# Shaping a nanobody against a BolA family protein

The starting design is a 119-residue nanobody, modelled against the helices and an adjoining strand of a bacterial BolA family transcriptional regulator.

Target sequence: MSVTDTLTQKLREAFTPESLDVIDESNLHEGHAGHSGRSETHFRVHIVSPAFAGKSRIERHRMVNDLLAAELKGGVHALAIKAKAPGEA

Starting nanobody: EVQLVESGGGVVQPGGSLRLSCAASGFTISRRLMSWVRQAPGKGPEWVSWIDSGSGRIFYADSVKGRFTISRDNSKNTLYLQMNSLRPEDTALYYCATDDDDTLYFDSSSQGTLVTVSS

This is the structural model for those sequences.
Amino acid sequence: MSVTDTLTQKLREAFTPESLDVIDESNLHEGHAGHSGRSETHFRVHIVSPAFAGKSRIERHRMVNDLLAAELKGGVHALAIKAKAPGEA
Amino acid sequence: EVQLVESGGGVVQPGGSLRLSCAASGFTISRRLMSWVRQAPGKGPEWVSWIDSGSGRIFYADSVKGRFTISRDNSKNTLYLQMNSLRPEDTALYYCATDDDDTLYFDSSSQGTLVTVSS
């Protein structure tokens, strides 16, 4: 299972999102300092889920980072997360 | 260009104190979720503290609660981490992170500032 598929499955199972985008952005960072040229190292996540309703930005960050701890320790070294509740702009 | 530059690291004895700084340029920190992250050799990243906009929203990891204090000075566009009662297990590369338009960003390839706590 790819890292993209793993992230997608974990986020879907944990948060039952109304919408979920998981994008490998590793190619956008080629040539930057610290970039290894490997795929699946840089991700952008946009997730809309009722699980985030009533949660502060800190709480949302902790919820996602706790879920993805193994991937962050492993090959994912950059993660951009937009986590919203339904109806948030 | 958005930049975060960490400084203030060094070698200190157990029980000592250090204050880390994170100077921001290309954006203003006042409305951002800011955080301090550390990474010890062979370990995954650990978020040790967060501060959200409005200065009333602060959180600490249990491993540092009571010893570390996060703050920011909006007039200097600078984030701080005051570290007291330092222990050898606090030895790590420390770096700051910011959100960008409600997008929380982390990049473990950041340069950071090294803190070494040893006799």

Numbering runs sequentially along each chain and follows no antibody scheme. The binder's Leu33, Trp47, Trp50 and Phe59 cover a helical face bearing the target's Arg57, Ile58, His61 and Arg62, while binder Asp52, Asp99 and Asp102 form salt bridges with that Arg57. Further along, binder residues 104, 106 and 108 make backbone hydrogen bonds with target Ile81, Leu79 and His77, much as neighbouring strands do in a sheet.

All structures are computed, and each effect on binding reflects a prediction model's judgement of the interface, not a measurement. Each mutant is built on the best design so far, called the working design.

## The helical face and its margins

L33H+W50S replaces the binder leucine lying against target Arg57 and Ile58, and the tryptophan that covers target Ile58, His61 and Arg62 and hydrogen-bonds to His61. Predicted affinity decreases sharply, and the mutant cannot be placed reliably on the target. Losing so much nonpolar surface is a plausible cause.

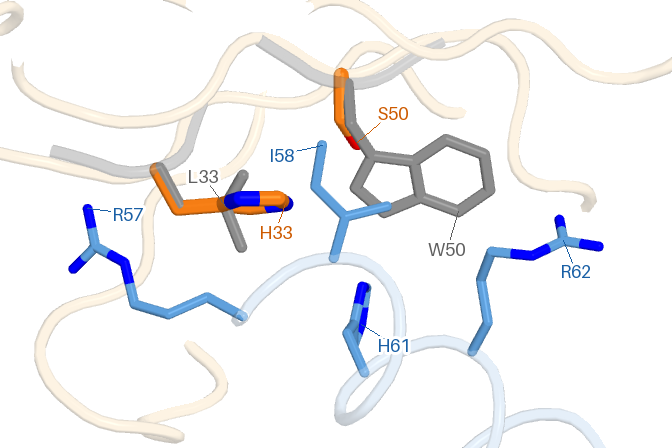
L33H+W50S is overlaid on the earlier pose, with old side chains gray, new ones orange, and target Arg57, Ile58, His61 and Arg62 blue. These views use one predicted model apiece and draw its polar contacts as dashes; a bond that most other predictions lack is treated as absent in the text.

F59I+D102Y alters a ring resting on target Ile58 and Arg62, and an aspartate paired with target Arg57 and Lys84. Predicted binding is reduced. Ile59 reaches only Ile58, and Tyr102 trades the salt bridges for contact with target Arg44 and residues 80 to 82. Either loss could be responsible.

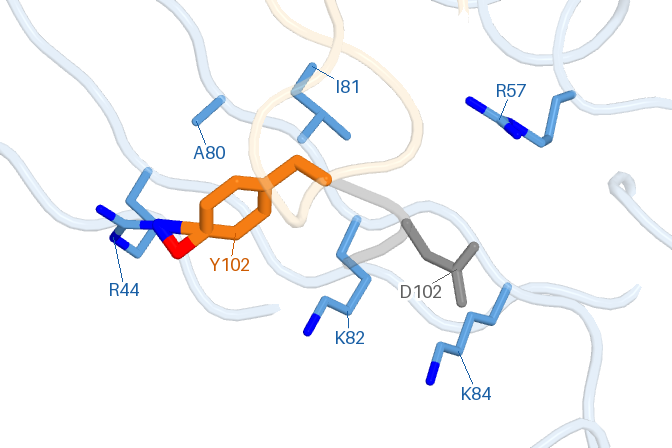
D102Y is shown with target Arg44, Arg57, Ala80, Ile81, Lys82 and Lys84.

## Where helix meets strand

In R57K+L104F, the binder's own Arg57 starts out grazing target Ile58, and Leu104 leans on target His61. Predicted affinity increases, and this becomes the working design. Lys57 stays peripheral, while Phe104 keeps the His61 contact and the backbone bond to target Ile81. An aromatic ring may fit the histidine better, though neither replacement is tested alone.

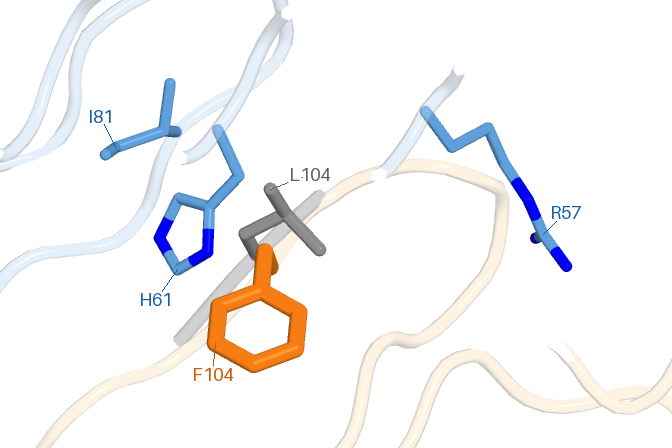
L104F appears among target Arg57, His61 and Ile81.

R31I+F104M changes a binder arginine that now only brushes target Arg57, along with the ring on target His61. Predicted binding is essentially unchanged, so the working design stays. Both new residues keep their predecessors' contacts, suggesting that flexible methionine can stand in for the ring.

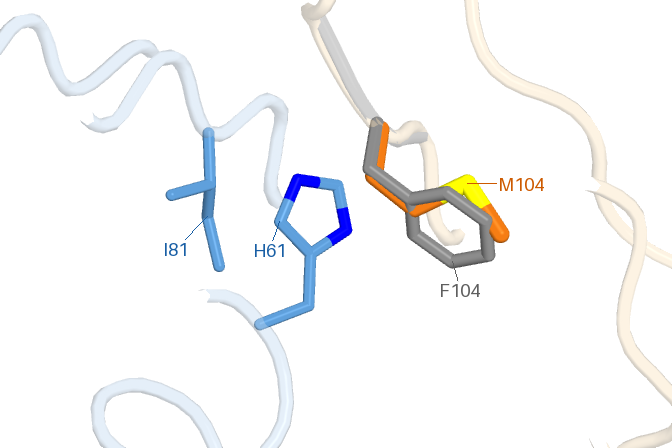
F104M is drawn beside target His61 and Ile81.

R31K+Y105F revisits that arginine and removes the hydroxyl from a tyrosine lying on target Ala80. The pair is predicted to be harmless, but is not carried forward. Lys31 makes a backbone hydrogen bond with target Arg57, and Phe105 still covers Ala80, so the hydroxyl seems dispensable in this setting.

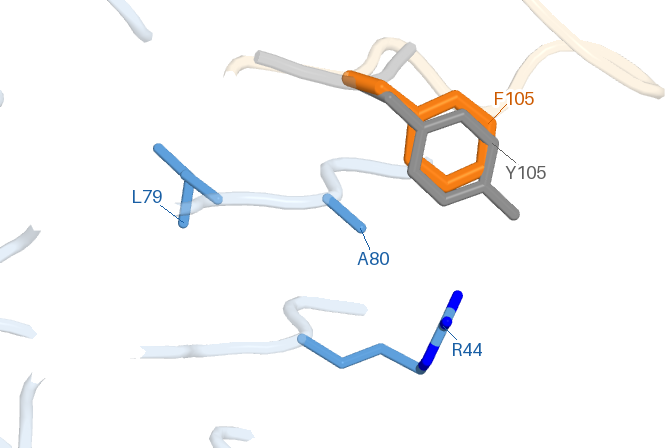
Y105F is shown near target Arg44, Leu79 and Ala80.

G54N+F104I replaces a glycine at the fringe of target Arg57 and the phenylalanine on target His61. Predicted affinity decreases. The new residues make similar contacts, but binder Asp102 loses its salt bridge to target Arg57. Isoleucine branches close to the backbone and may sit less comfortably here, although Asn54 could also contribute.

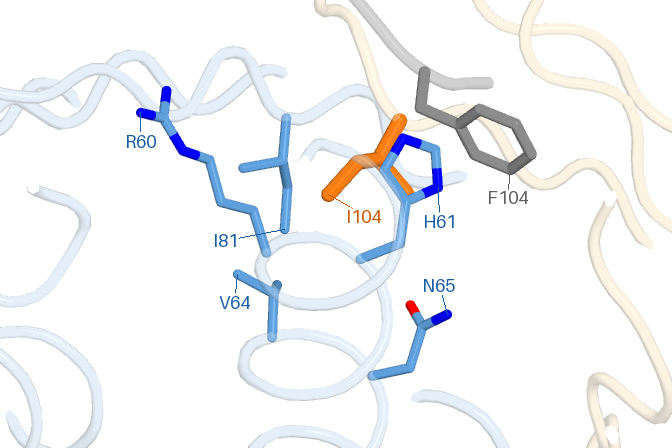
F104I appears with target Arg60, His61, Val64, Asn65 and Ile81.

## Around the target's Ile58 and Ala78

L33Y+W50D exchanges the leucine on target Arg57 and Ile58, and the tryptophan on target Ile58 and Arg62. Predicted binding is greatly reduced. Tyr33 adds a hydrogen bond to target His61, but Asp50 touches only Ile58. A carboxylate is costly to strip of water against a nonpolar side chain, which may outweigh the new bond.

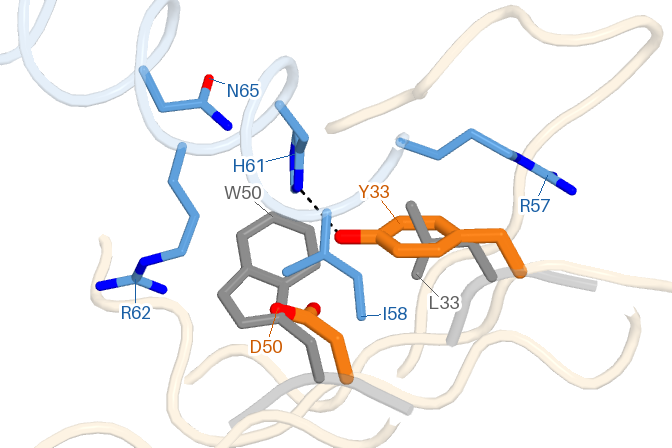
L33Y+W50D faces target Arg57, Ile58, His61, Arg62 and Asn65.

F104I+D107G changes the ring on target His61 and an aspartate resting against target Ala78. The combination is predicted to be harmful. Ile104 and binder Phe106 touch more of the target, yet Gly107 hardly reaches it, and binder Trp47, Asp52 and Asp102 each lose a contact. The interface appears to shift, and added contacts need not mean a better fit.

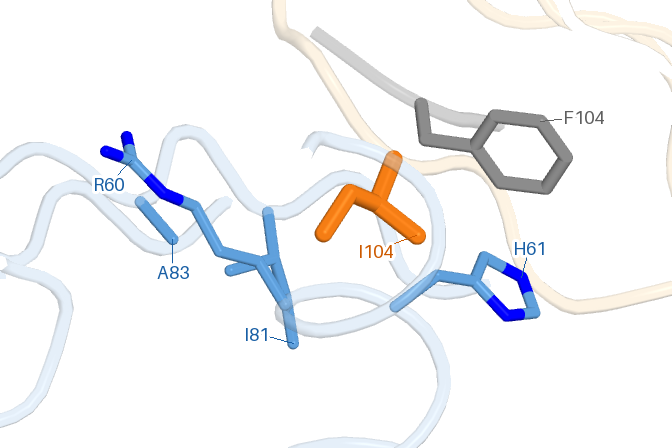
F104I is drawn with target Arg60, His61, Ile81 and Ala83.

W50F+G54R shrinks the ring over target Ile58 and Arg62 and replaces the glycine skimming target Arg57. Predicted binding is improved, and both replacements enter the working design. Phe50 keeps both contacts, while Arg54 lies against target Arg57 despite their like charges. Arginines can stack their flat ends, and nearby binder aspartates may offset the repulsion.

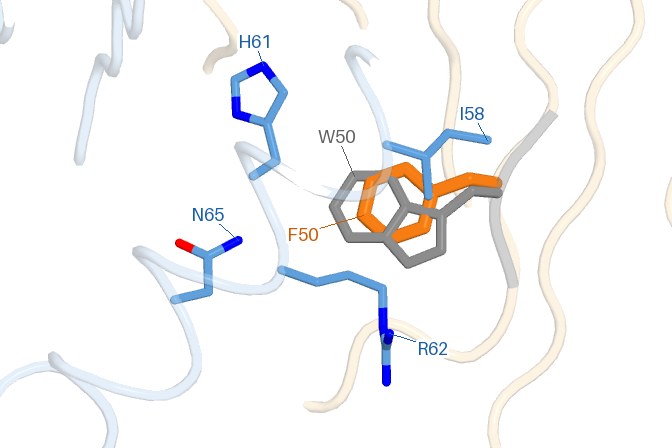
W50F is shown against target Ile58, His61, Arg62 and Asn65.

R54G+D107G removes the binder side chains touching target Arg57 and Ala78. Predicted affinity decreases steeply, and no dependable model of the complex emerges. The glycines may both sacrifice contact and loosen the backbone.

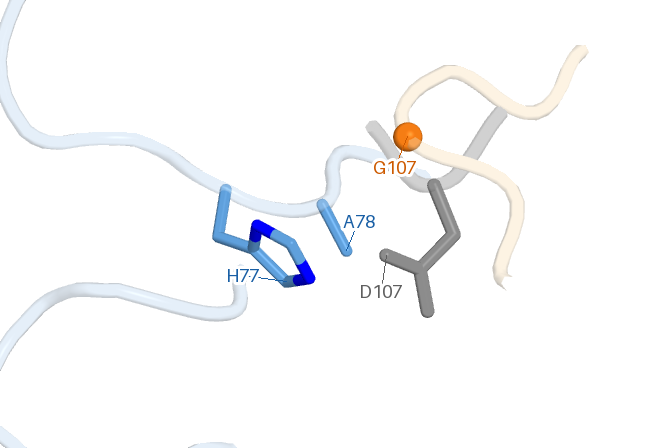
D107G appears beside target His77 and Ala78.

## The paired strand and its neighbours

T103N+F104M replaces a threonine lying across target Ala80 and Lys82, plus the ring on target His61. Predicted binding is reduced. Met104 keeps its contacts, whereas Asn103 loses Ala80. Because methionine was tolerated earlier, suspicion falls on Asn103, which lacks threonine's methyl group.

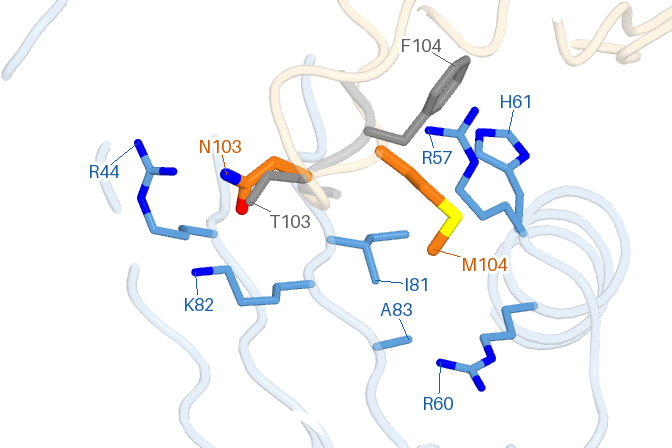
T103N+F104M is shown with target residues including His61, Ile81 and Lys82.

D52E+F104V lengthens the aspartate that pairs with target Arg57 and touches Ile58, and shortens the residue on target His61. This is predicted to be very harmful, leaving the binding orientation uncertain. Glutamate may misplace the charge, or valine may be too small, but there are no reliable contacts to decide between them.

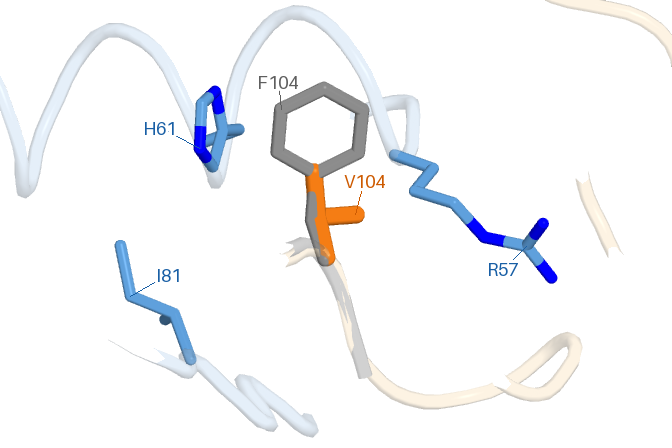
F104V is drawn with target Arg57, His61 and Ile81.

R54G+D107A again changes the residues against target Arg57 and Ala78. Predicted affinity decreases. Gly54 makes no stable contact, Ala107 only grazes the target, and binder Asp102 and Ser108 lose bonds to target Arg57 and His77, respectively. The drop is milder than with R54G+D107G, suggesting that even a methyl group at 107 helps restrain the backbone.

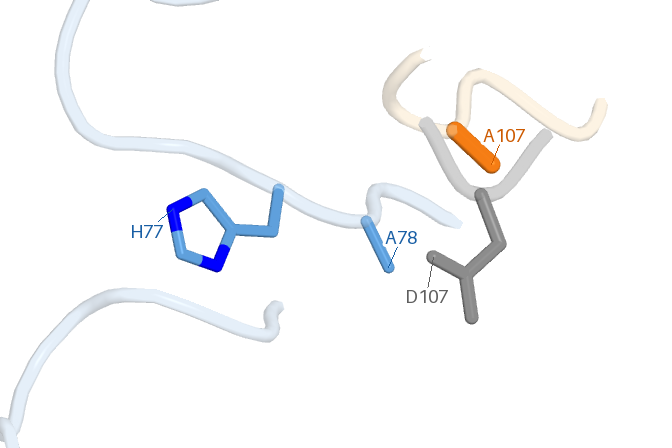
D107A is shown next to target His77 and Ala78.

## The aromatic contacts and the rim

K57N+F59W changes the binder lysine skirting target Ser56 and Ile58, and the ring on target Ile58 and Arg62. Predicted binding is about the same, and the working design is kept. Both positions retain their contacts, though binder Trp47 loses target Leu72. Position 59 seems to accept either aromatic ring.

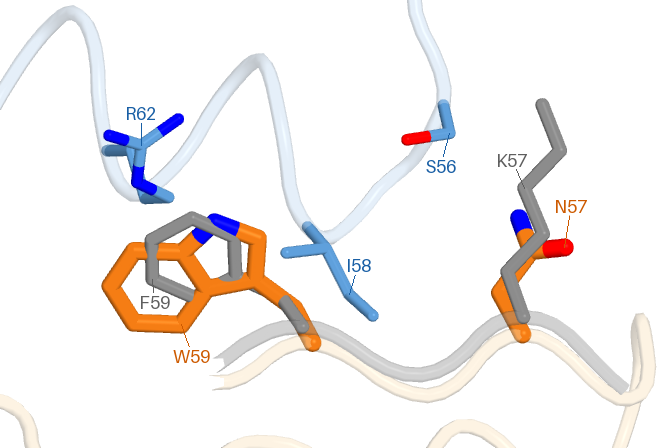
K57N+F59W appears with target Ser56, Ile58 and Arg62.

F50W+D100Y restores tryptophan at the position covering target Ile58 and Arg62, and replaces an aspartate with no consistent target contact. Predicted affinity increases greatly, making this the working design. Trp50 adds target His61 and binder Thr103 gains target Ile81, while the contact of binder Leu33 with target Ile58 and the bridge from binder Asp102 to target Arg57 disappear. The larger ring may fill the helical face better. Tyr100 has no steady partner on the target either, so contacts cannot explain any share it has in the gain.

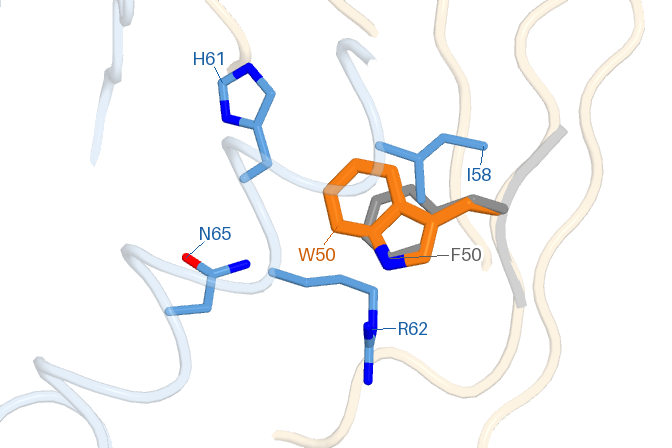
F50W is drawn against target Ile58, His61, Arg62 and Asn65.

R32H+R54S replaces two binder arginines, one grazing target Arg57 and the other holding its charge close by. Predicted binding is strongly reduced. Both new residues only brush Arg57, and binder Trp50, Tyr105 and Phe106 lose contacts with target His61, Arg44 and Ala78, respectively. One or both arginines may help position the loops, outweighing any repulsion.

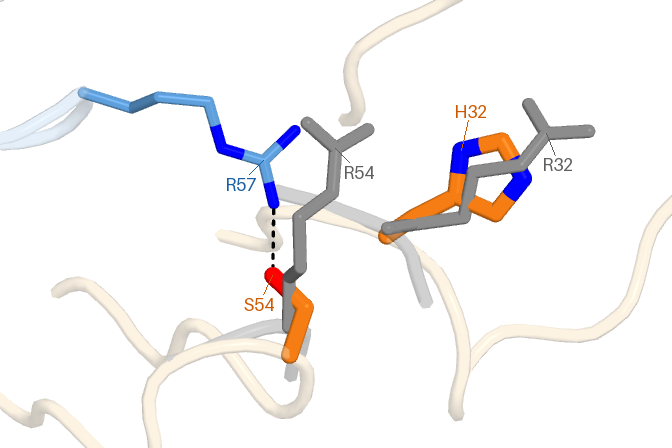
R32H+R54S is shown around target Arg57.

R32Y+F106Y changes the arginine grazing target Arg57 and adds a hydroxyl to the ring nestled among target Leu72, His77 and Ala78. The pair is predicted to be very harmful. Tyr32 stays marginal, Tyr106 keeps its backbone bond but loses Ala78, and binder Tyr105 loses its hydrogen bond to target Arg44. The hydroxyl may suit this largely nonpolar site poorly, although losing Arg32, as in the previous mutant, is also suspect.

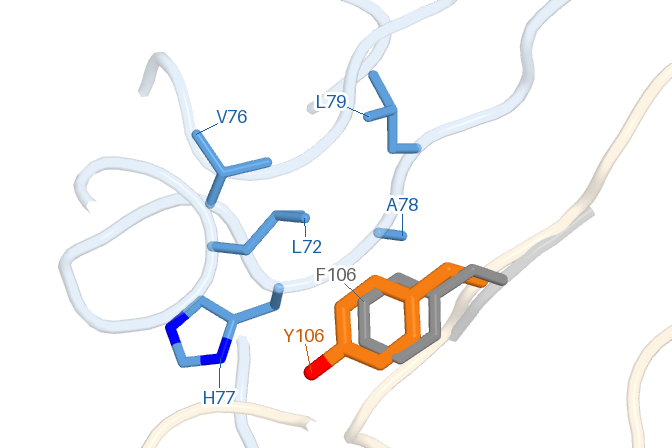
F106Y appears among target Leu72, Val76, His77, Ala78 and Leu79.

## The interface as a whole

The best design carries G54R+R57K+D100Y+L104F, and its predicted binding is greatly improved over the start.

Final nanobody: EVQLVESGGGVVQPGGSLRLSCAASGFTISRRLMSWVRQAPGKGPEWVSWIDSRSGKIFYADSVKGRFTISRDNSKNTLYLQMNSLRPEDTALYYCATDYDDTFYFDSSSQGTLVTVSS

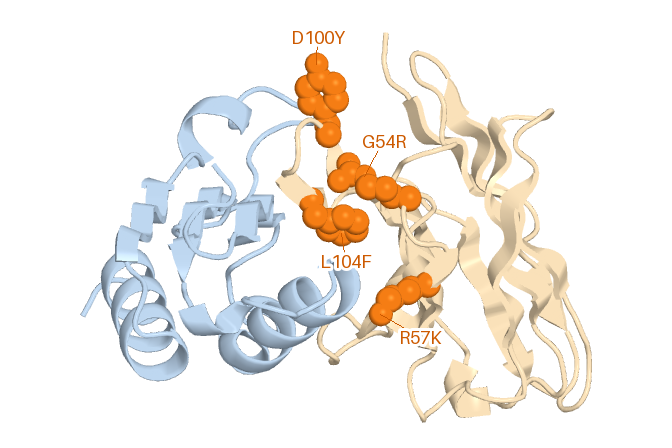
The final complex shows the target in pale blue and the binder in pale orange, with side chains that differ from the start as orange spheres.

On the target's helical face, the predictions favor aromatic rings at binder positions 50 and 59, with leucine at 33. Around target Arg57, they favor keeping binder Asp52 and Asp99 together with Arg32 and Arg54. Along the target's strand, they favor intact backbone pairing, with binder Thr103, phenylalanine or methionine at 104, an aromatic at 105, Phe106 and Asp107. Binder Tyr100 belongs to the best combination, though its role is unclear, and binder positions 31 and 57 look tolerant.

Because replacements come in pairs, these individual preferences remain inferences. Taken together, the predictions argue against small polar residues at binder position 50, isoleucine or valine at 104, trimming the side chain at 107, and removing an arginine merely because it sits near another positive charge.